# Varying a minibinder against a Desulfofundulus OB-fold protein

Our target was a Zn-ribbon domain-containing OB-fold protein from Desulfofundulus, possibly just one domain of it.

Target sequence: MSTIEYRRMAVDKLQLHGYRCLDCGSLHPWWEKYCCGRCASRNLERVNFSGRARVNHLGVVYYPPTEFKGEEPYILAELKLEEGMLISGRMVKMPLDELAVGDEVRATIRRIKLGDEGEIYYGIKFEKAGS

We began with a mostly helical, 80-residue minibinder.

Starting sequence: HEELIRLFMRRFKRYFKSFRPRNHSGKPDESDFRIVFRHFLELFFERYGHDPDAVAFFIFMFRNMGDEDFEELFRRFFHQ

Here is the predicted structure of the unmutated complex.
Amino acid sequence: MSTIEYRRMAVDKLQLHGYRCLDCGSLHPWWEKYCCGRCASRNLERVNFSGRARVNHLGVVYYPPTEFKGEEPYILAELKLEEGMLISGRMVKMPLDELAVGDEVRATIRRIKLGDEGEIYYGIKFEKAGS
Amino acid sequence: HEELIRLFMRRFKRYFKSFRPRNHSGKPDESDFRIVFRHFLELFFERYGHDPDAVAFFIFMFRNMGDEDFEELFRRFFHQ
């Protein structure tokens, strides 16, 4: 993977985005960029989501496997984006008992790792909306 | 493809065991499974998603799952 190709993937992760299938209209997460999982169409259009969502369901991750470790324990929630798509999101900046079903949350950018050549990588997490 | 699916299921099982529903008693339910499965797909493809043809095939196999398909997969995963 070239440095340019790698950096383009990192920039994509800085924006909460997905794809709309132009043939069936369904929305898809960022990793479904090659074909629609619903109808197998390759006719996809990138969509940027606002980052506003409401909590549908939640729980806590305590002991993830080593390759997925980071800042546990944390809240993992099913979120309904205001655009209508369901996603799972990891919460940051809150105690484990302060989130409830129906609460509004928003996307935020968080540093997730430092690359071998000093590159800084960011990912999207969620925090409680308002304060 | 079969080896990728086995890796996925093995890692998913470990990740799912680390999840505890809040304000929920008894066994994890389909909603718990759905949350963790969807999140794990994202984590998995962040780590292993460098081959676009394999990724597309794998996503197509699992993305055709609606709510009823999640319920079926949940039953098979936790059915005894």

The site spanned the target's strands around H57, L76 and S88, with one loop running from Y62 to F68 and another carrying W30, W31 and Y34. All structures and binding effects here came from computation, not measurement. Each variant was built on the best binder so far, which we'll call the template.

## R11->I/Y15->E

Engineered into the template, R11->I/Y15->E was predicted to preserve binding. In the binder's first helix, I11 traded a salt bridge with target E67 for packing against P65 and E67. E15 lost touch with target P64 and F68 but still hydrogen-bonded to Y74. We kept the template.

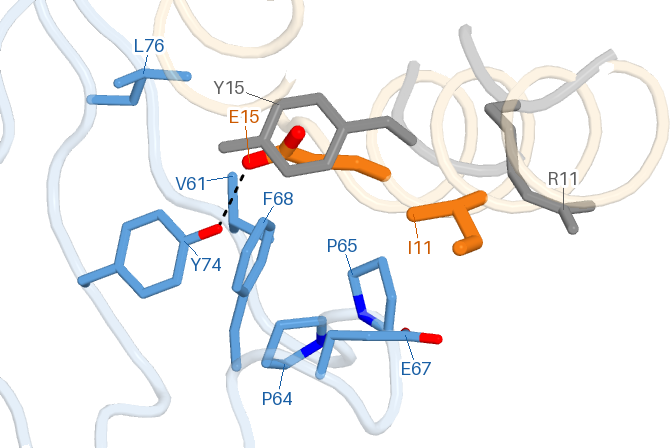
R11->I/Y15->E near target P65, E67 and Y74, with old side chains gray, new ones orange and target residues blue. These views use one predicted model apiece and draw its polar contacts as dashes; only those that persist from model to model count as bonds in the text.

## V36->A/E46->Y

Predicted binding by the V36->A/E46->Y variant trailed the template's, so we dropped it. Both positions lay in helix 2, where 36 still grazed target L76 and 46 still rested on W30. Those contacts explained little, though farther away the binder's Y15 lost its hydrogen bond to target Y74.

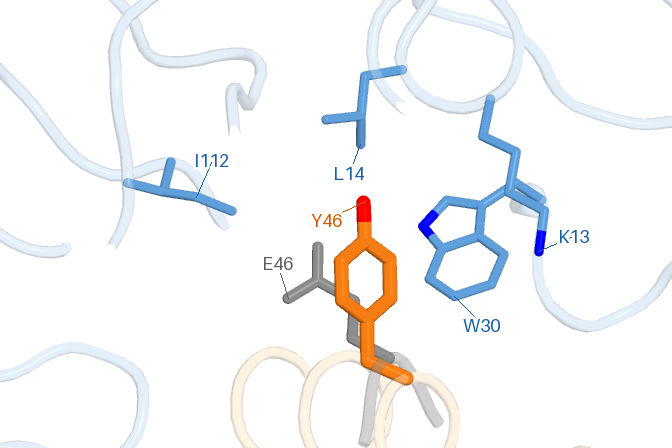
E46->Y beside target K13 and W30.

## F19->D/I35->L

The F19->D/I35->L variant, set against the template, was a far weaker predicted binder and was discarded. It could not be placed reliably on the target. F19, on the binder's strand, had covered target G59 and L76, while I35 in helix 2 had sat among H57, L58 and L76. Burying a charged aspartate there would plausibly be costly, but this pair could not separate the mutations.

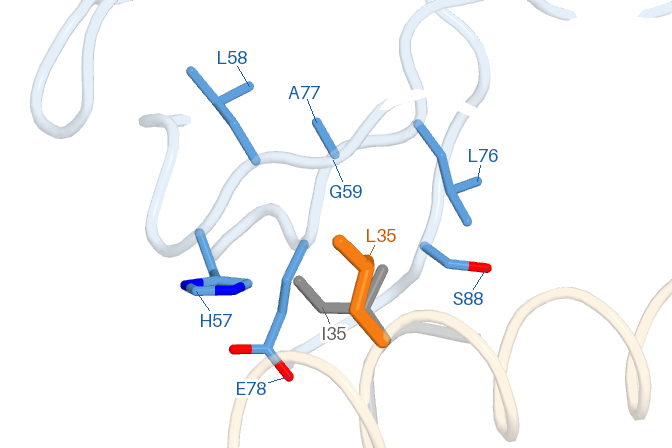
I35->L among target H57, L58, L76 and S88.

## H39->Y/I59->Q

For H39->Y/I59->Q, the model expected binding to rise, and this became our template. In helix 2, histidine had met only target L76, whereas the longer tyrosine also reached S88 and R90. In helix 3, Q59 added target Y34 to its contact with E32. Either broader footprint might have helped.

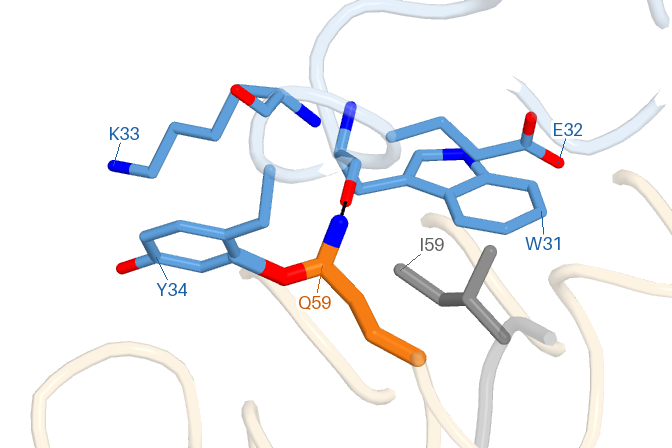
I59->Q beside target E32 and Y34.

## I35->V/E46->K

Introducing I35->V/E46->K left predicted binding about level and the template unchanged. The smaller valine lost target L58 but kept its other neighbors and the backbone hydrogen bond to S88. K46 lay on target W30 as glutamate had, suggesting that this contact did not need a negative charge.

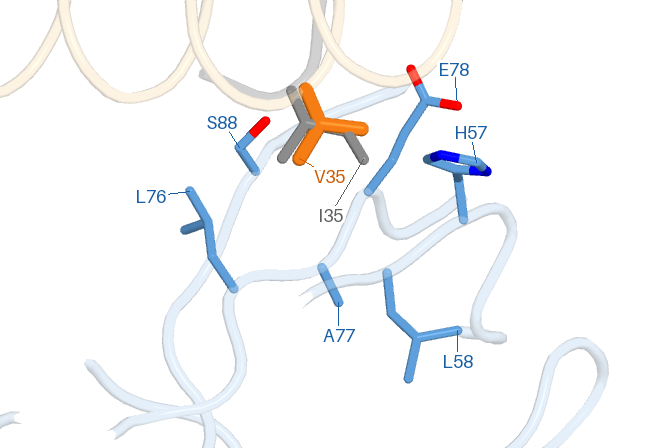
I35->V among target H57, L58 and L76.

## E46->K/Q59->E

Modelled binding by E46->K/Q59->E resembled that of the template, which stayed. K46 remained on target W30 but came near the like charge of K125. E59 left target E32, held Y34 and formed a salt bridge with R42. The electrostatic gain and cost may have cancelled.

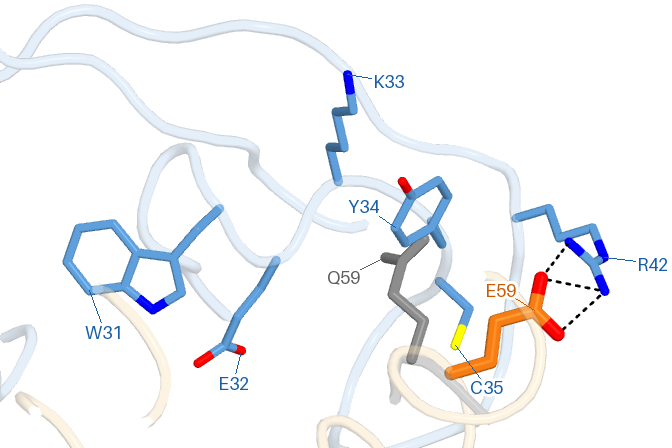
Q59->E near target E32, Y34 and R42.

## R22->K/E46->Q

The R22->K/E46->Q variant was predicted to bind as well as the template, and did not replace it. In the loop after the binder's strand, K22 kept hydrogen bonds to the backbones of target L58 and L96, lost L99 and D97, and settled against G59 and V60. Q46 only brushed target W30, at no evident cost.

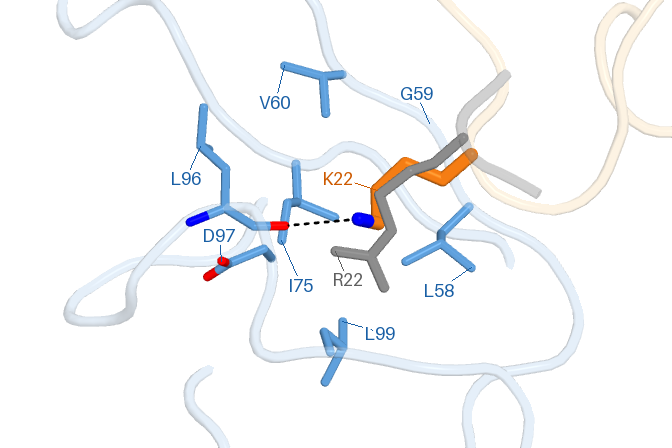
R22->K near target L58, L96, D97 and L99.

## R11->K/Y15->F

For R11->K/Y15->F, the model expected binding to hold, so the template stood. Lysine maintained the salt bridge with target E67. Phenylalanine kept the ring contacts with target V61, P64, P65 and F68 but lacked the hydroxyl that had bonded to Y74. That bond appeared dispensable.

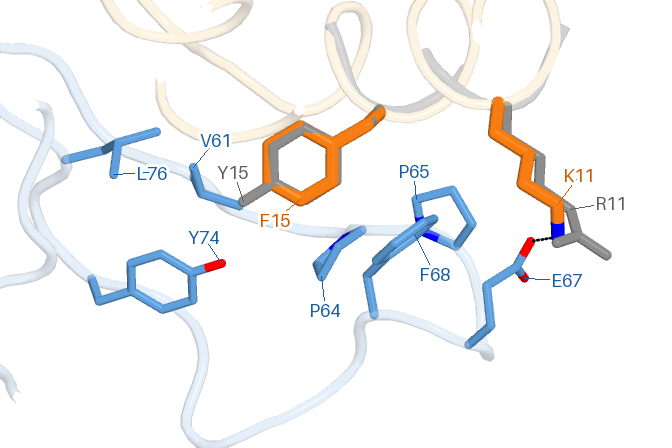
R11->K/Y15->F beside target P65, E67, F68 and Y74.

## F45->Y/F62->M

Built into the template, F45->Y/F62->M preserved computed binding and was set aside. In helix 2, Y45 kept target W30 but lost W31. In helix 3, where F62 had merely grazed target E32, methionine reached W31, perhaps compensating.

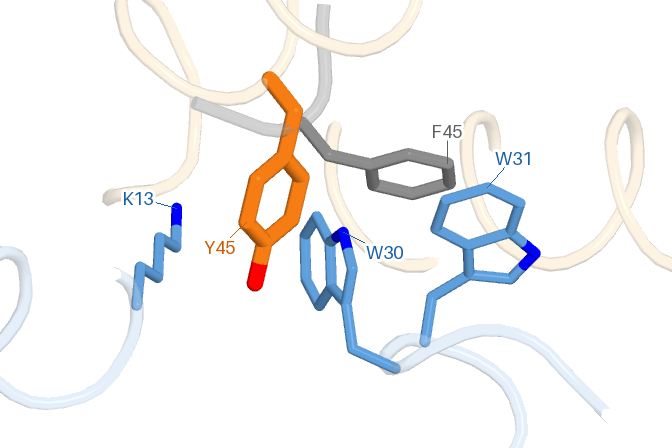
F45->Y beside target W30 and W31.

## E42->Q/Q59->M

Predicted binding by E42->Q/Q59->M matched the template's, and we moved on without it. Position 42, in helix 2, shifted from target W30 to W31, while M59 kept E32 and lost Y34. Neither the charge at 42 nor the amide at 59 seemed essential.

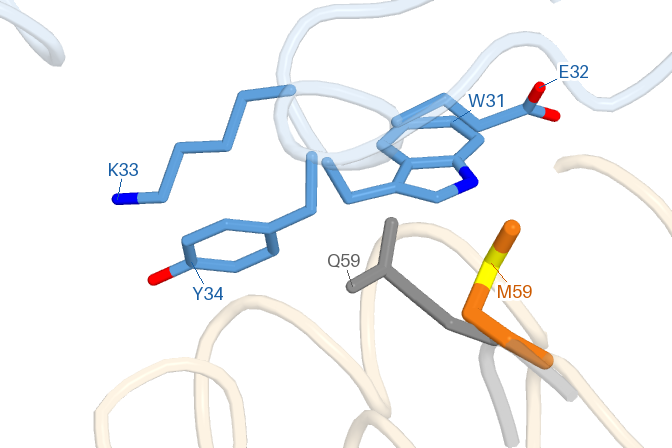
Q59->M near target E32 and Y34.

## N23->M/V55->L

The N23->M/V55->L variant was, by prediction, the template's equal and was not adopted. The loop asparagine had scarcely reached target L58 and V101, whereas methionine packed against both and H57. In helix 3, L55 lost valine's faint contact with target Y34. The extra packing brought no net benefit.

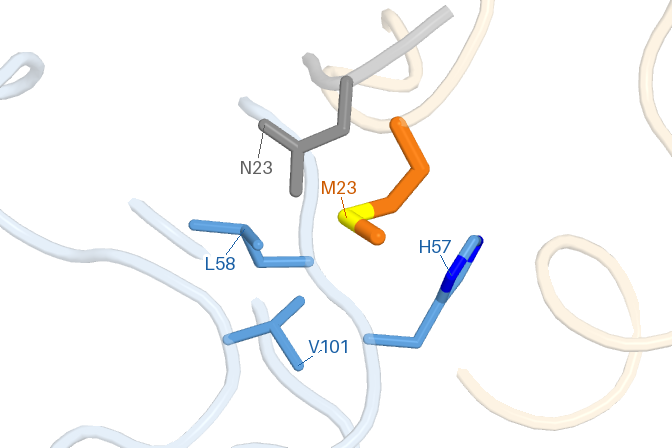
N23->M beside target H57, L58 and V101.

## I35->L/G66->H

For I35->L/G66->H, the model expected binding to rise, and we carried both forward. Leucine kept isoleucine's contacts and added packing on target S88. In helix 3, glycine had made no lasting contact, but histidine lay against target G37 and R38 and hydrogen-bonded to the G37 backbone.

That new foothold was a plausible source of the gain, though we had not isolated it. Leucine's fit here also pointed to F19->D as the likelier cause of the earlier collapse.

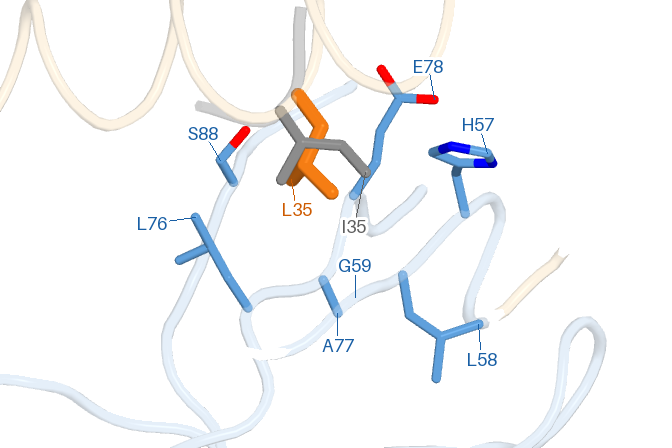
I35->L among target H57, L76, E78 and S88.

## R14->Q/D29->E

Engineered into the new template, R14->Q/D29->E maintained predicted binding and was not retained. In helix 1, Q14 stayed on target P65 but gave up a salt bridge with E67. In the loop, E29 lost aspartate's marginal contact with target H57. Both interactions looked peripheral.

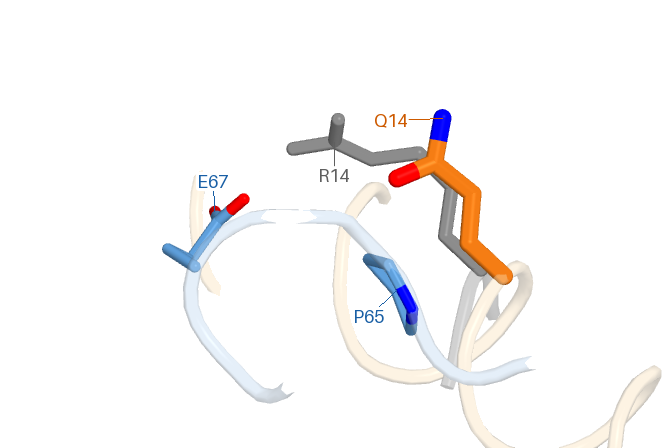
R14->Q beside target P65 and E67.

## F45->V/F62->Y

Computed binding by F45->V/F62->Y resembled the template's, so nothing changed. V45 held target W30 and W31 but no longer reached K33 or Y34. The binder's new Y62 kept target W31, exchanging E32 and Y34 for P29. Continued cover of the tryptophans may have sufficed.

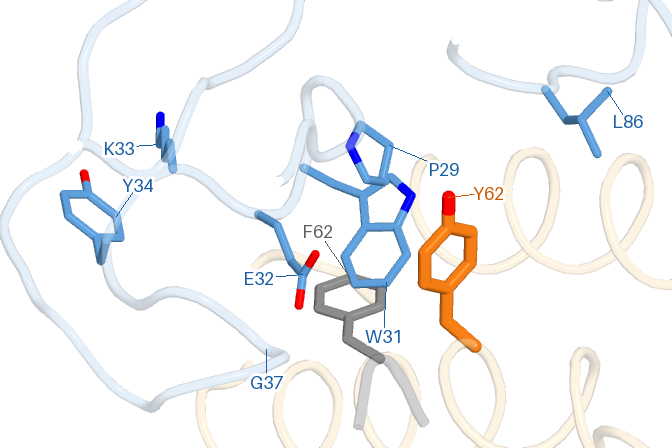
F62->Y near target P29, W31, E32 and Y34.

## E46->L/N64->L

The E46->L/N64->L variant, set against the template, was a stronger predicted binder and took its place. Leucine at 46 surrendered a salt bridge with target K13 but packed on both W30 and Y121, aromatic neighbors suited to a nonpolar side chain. Position 64 had no steady target contact before or after, although an indirect effect through helix 3 remained possible.

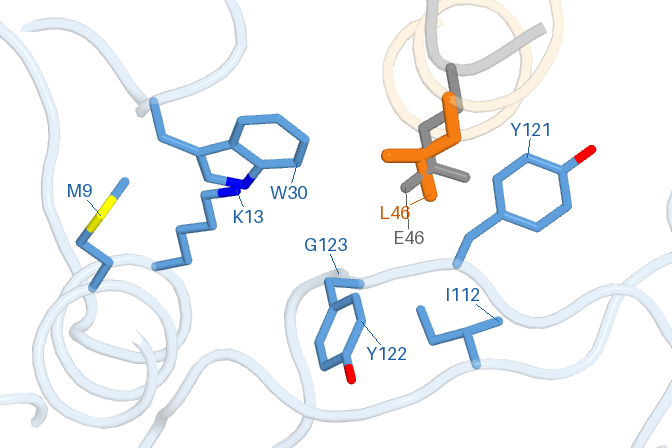
E46->L near target K13, W30 and Y121.

## S31->A/F62->A

For S31->A/F62->A, the model expected binding to fall, and we kept the template. A31, in helix 2, still touched target H57. A62 retained target W31 and E32 but lost Y34, so removing the ring may have left that loop less well covered.

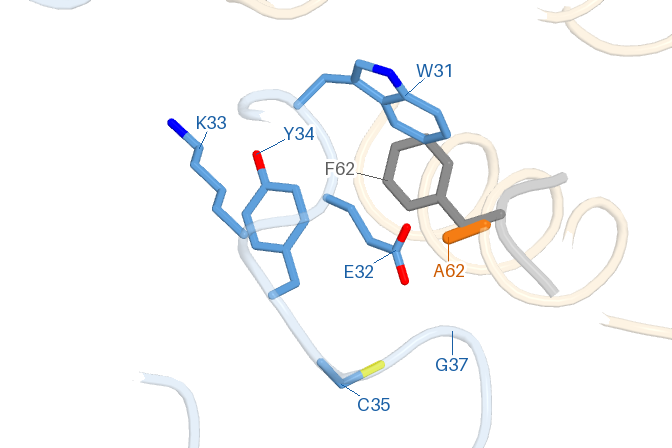
F62->A beside target W31, E32 and Y34.

## R11->L/R14->Q

Added to the template, R11->L/R14->Q preserved predicted binding and went no further. L11 lost the salt bridge with target E67 but kept the packing on P65, E67 and F68, and Q14 stayed on P65. Again, charge seemed optional here.

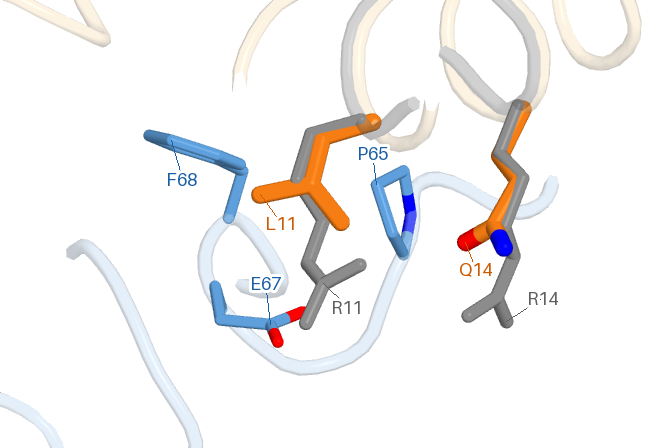
R11->L/R14->Q beside target P65, E67 and F68.

## V55->A/F62->A

Predicted binding by V55->A/F62->A trailed the template's, and we rejected it. A55 still met target Y34, but A62 lost both W31 and Y34. Both variants with alanine at 62 had fared worse, while methionine and tyrosine had been tolerated. That suggested a need for bulk, although F62->A was never tested alone.

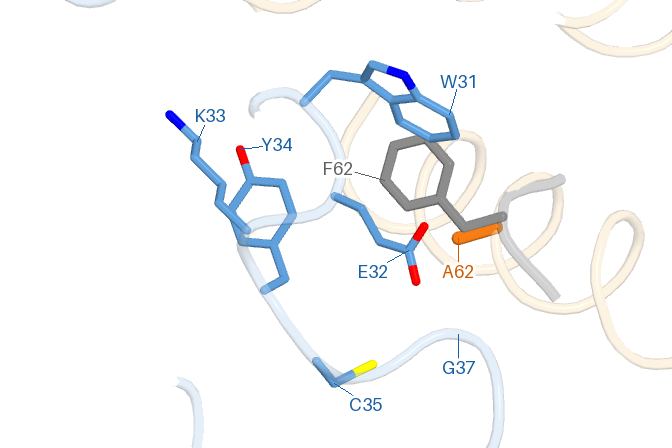
F62->A near target W31, E32 and Y34.

## What the predictions favored

The best design carried I35->L/H39->Y/E46->L/I59->Q/N64->L/G66->H. It was predicted to bind far better than the starting design, with a confidently modelled interface.

Final sequence: HEELIRLFMRRFKRYFKSFRPRNHSGKPDESDFRLVFRYFLELFFLRYGHDPDAVAFFQFMFRLMHDEDFEELFRRFFHQ

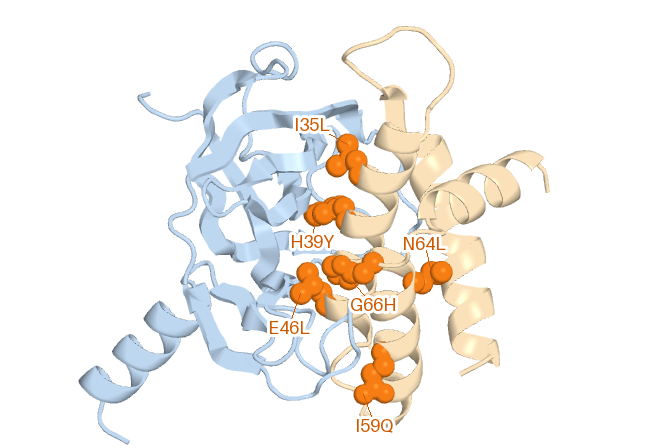
The final complex, with the target pale blue, the binder pale orange and side chains that differ from the start as orange spheres.

At the center, the predictions favored a hydrophobic F19 and an aliphatic residue at 35 over target L58 and L76, with tyrosine at 39 reaching toward S88 and R90. Binder residues 18, 20 and 22 made backbone hydrogen bonds to target Y62, V60 and L58.

Around that center, they favored leucine at 46 against target W30 and Y121, a bulky residue at 62 against W31, and histidine at 66 beside G37. Because mutations came in pairs, each preference remained an inference.

Positions 11, 14, 15 and 59 tolerated varied chemistry, and individual salt bridges at the rim appeared to matter little. The predictions argued against pairing A36 with Y46, shrinking 62 to alanine and, most strongly, putting aspartate in place of the binder's F19.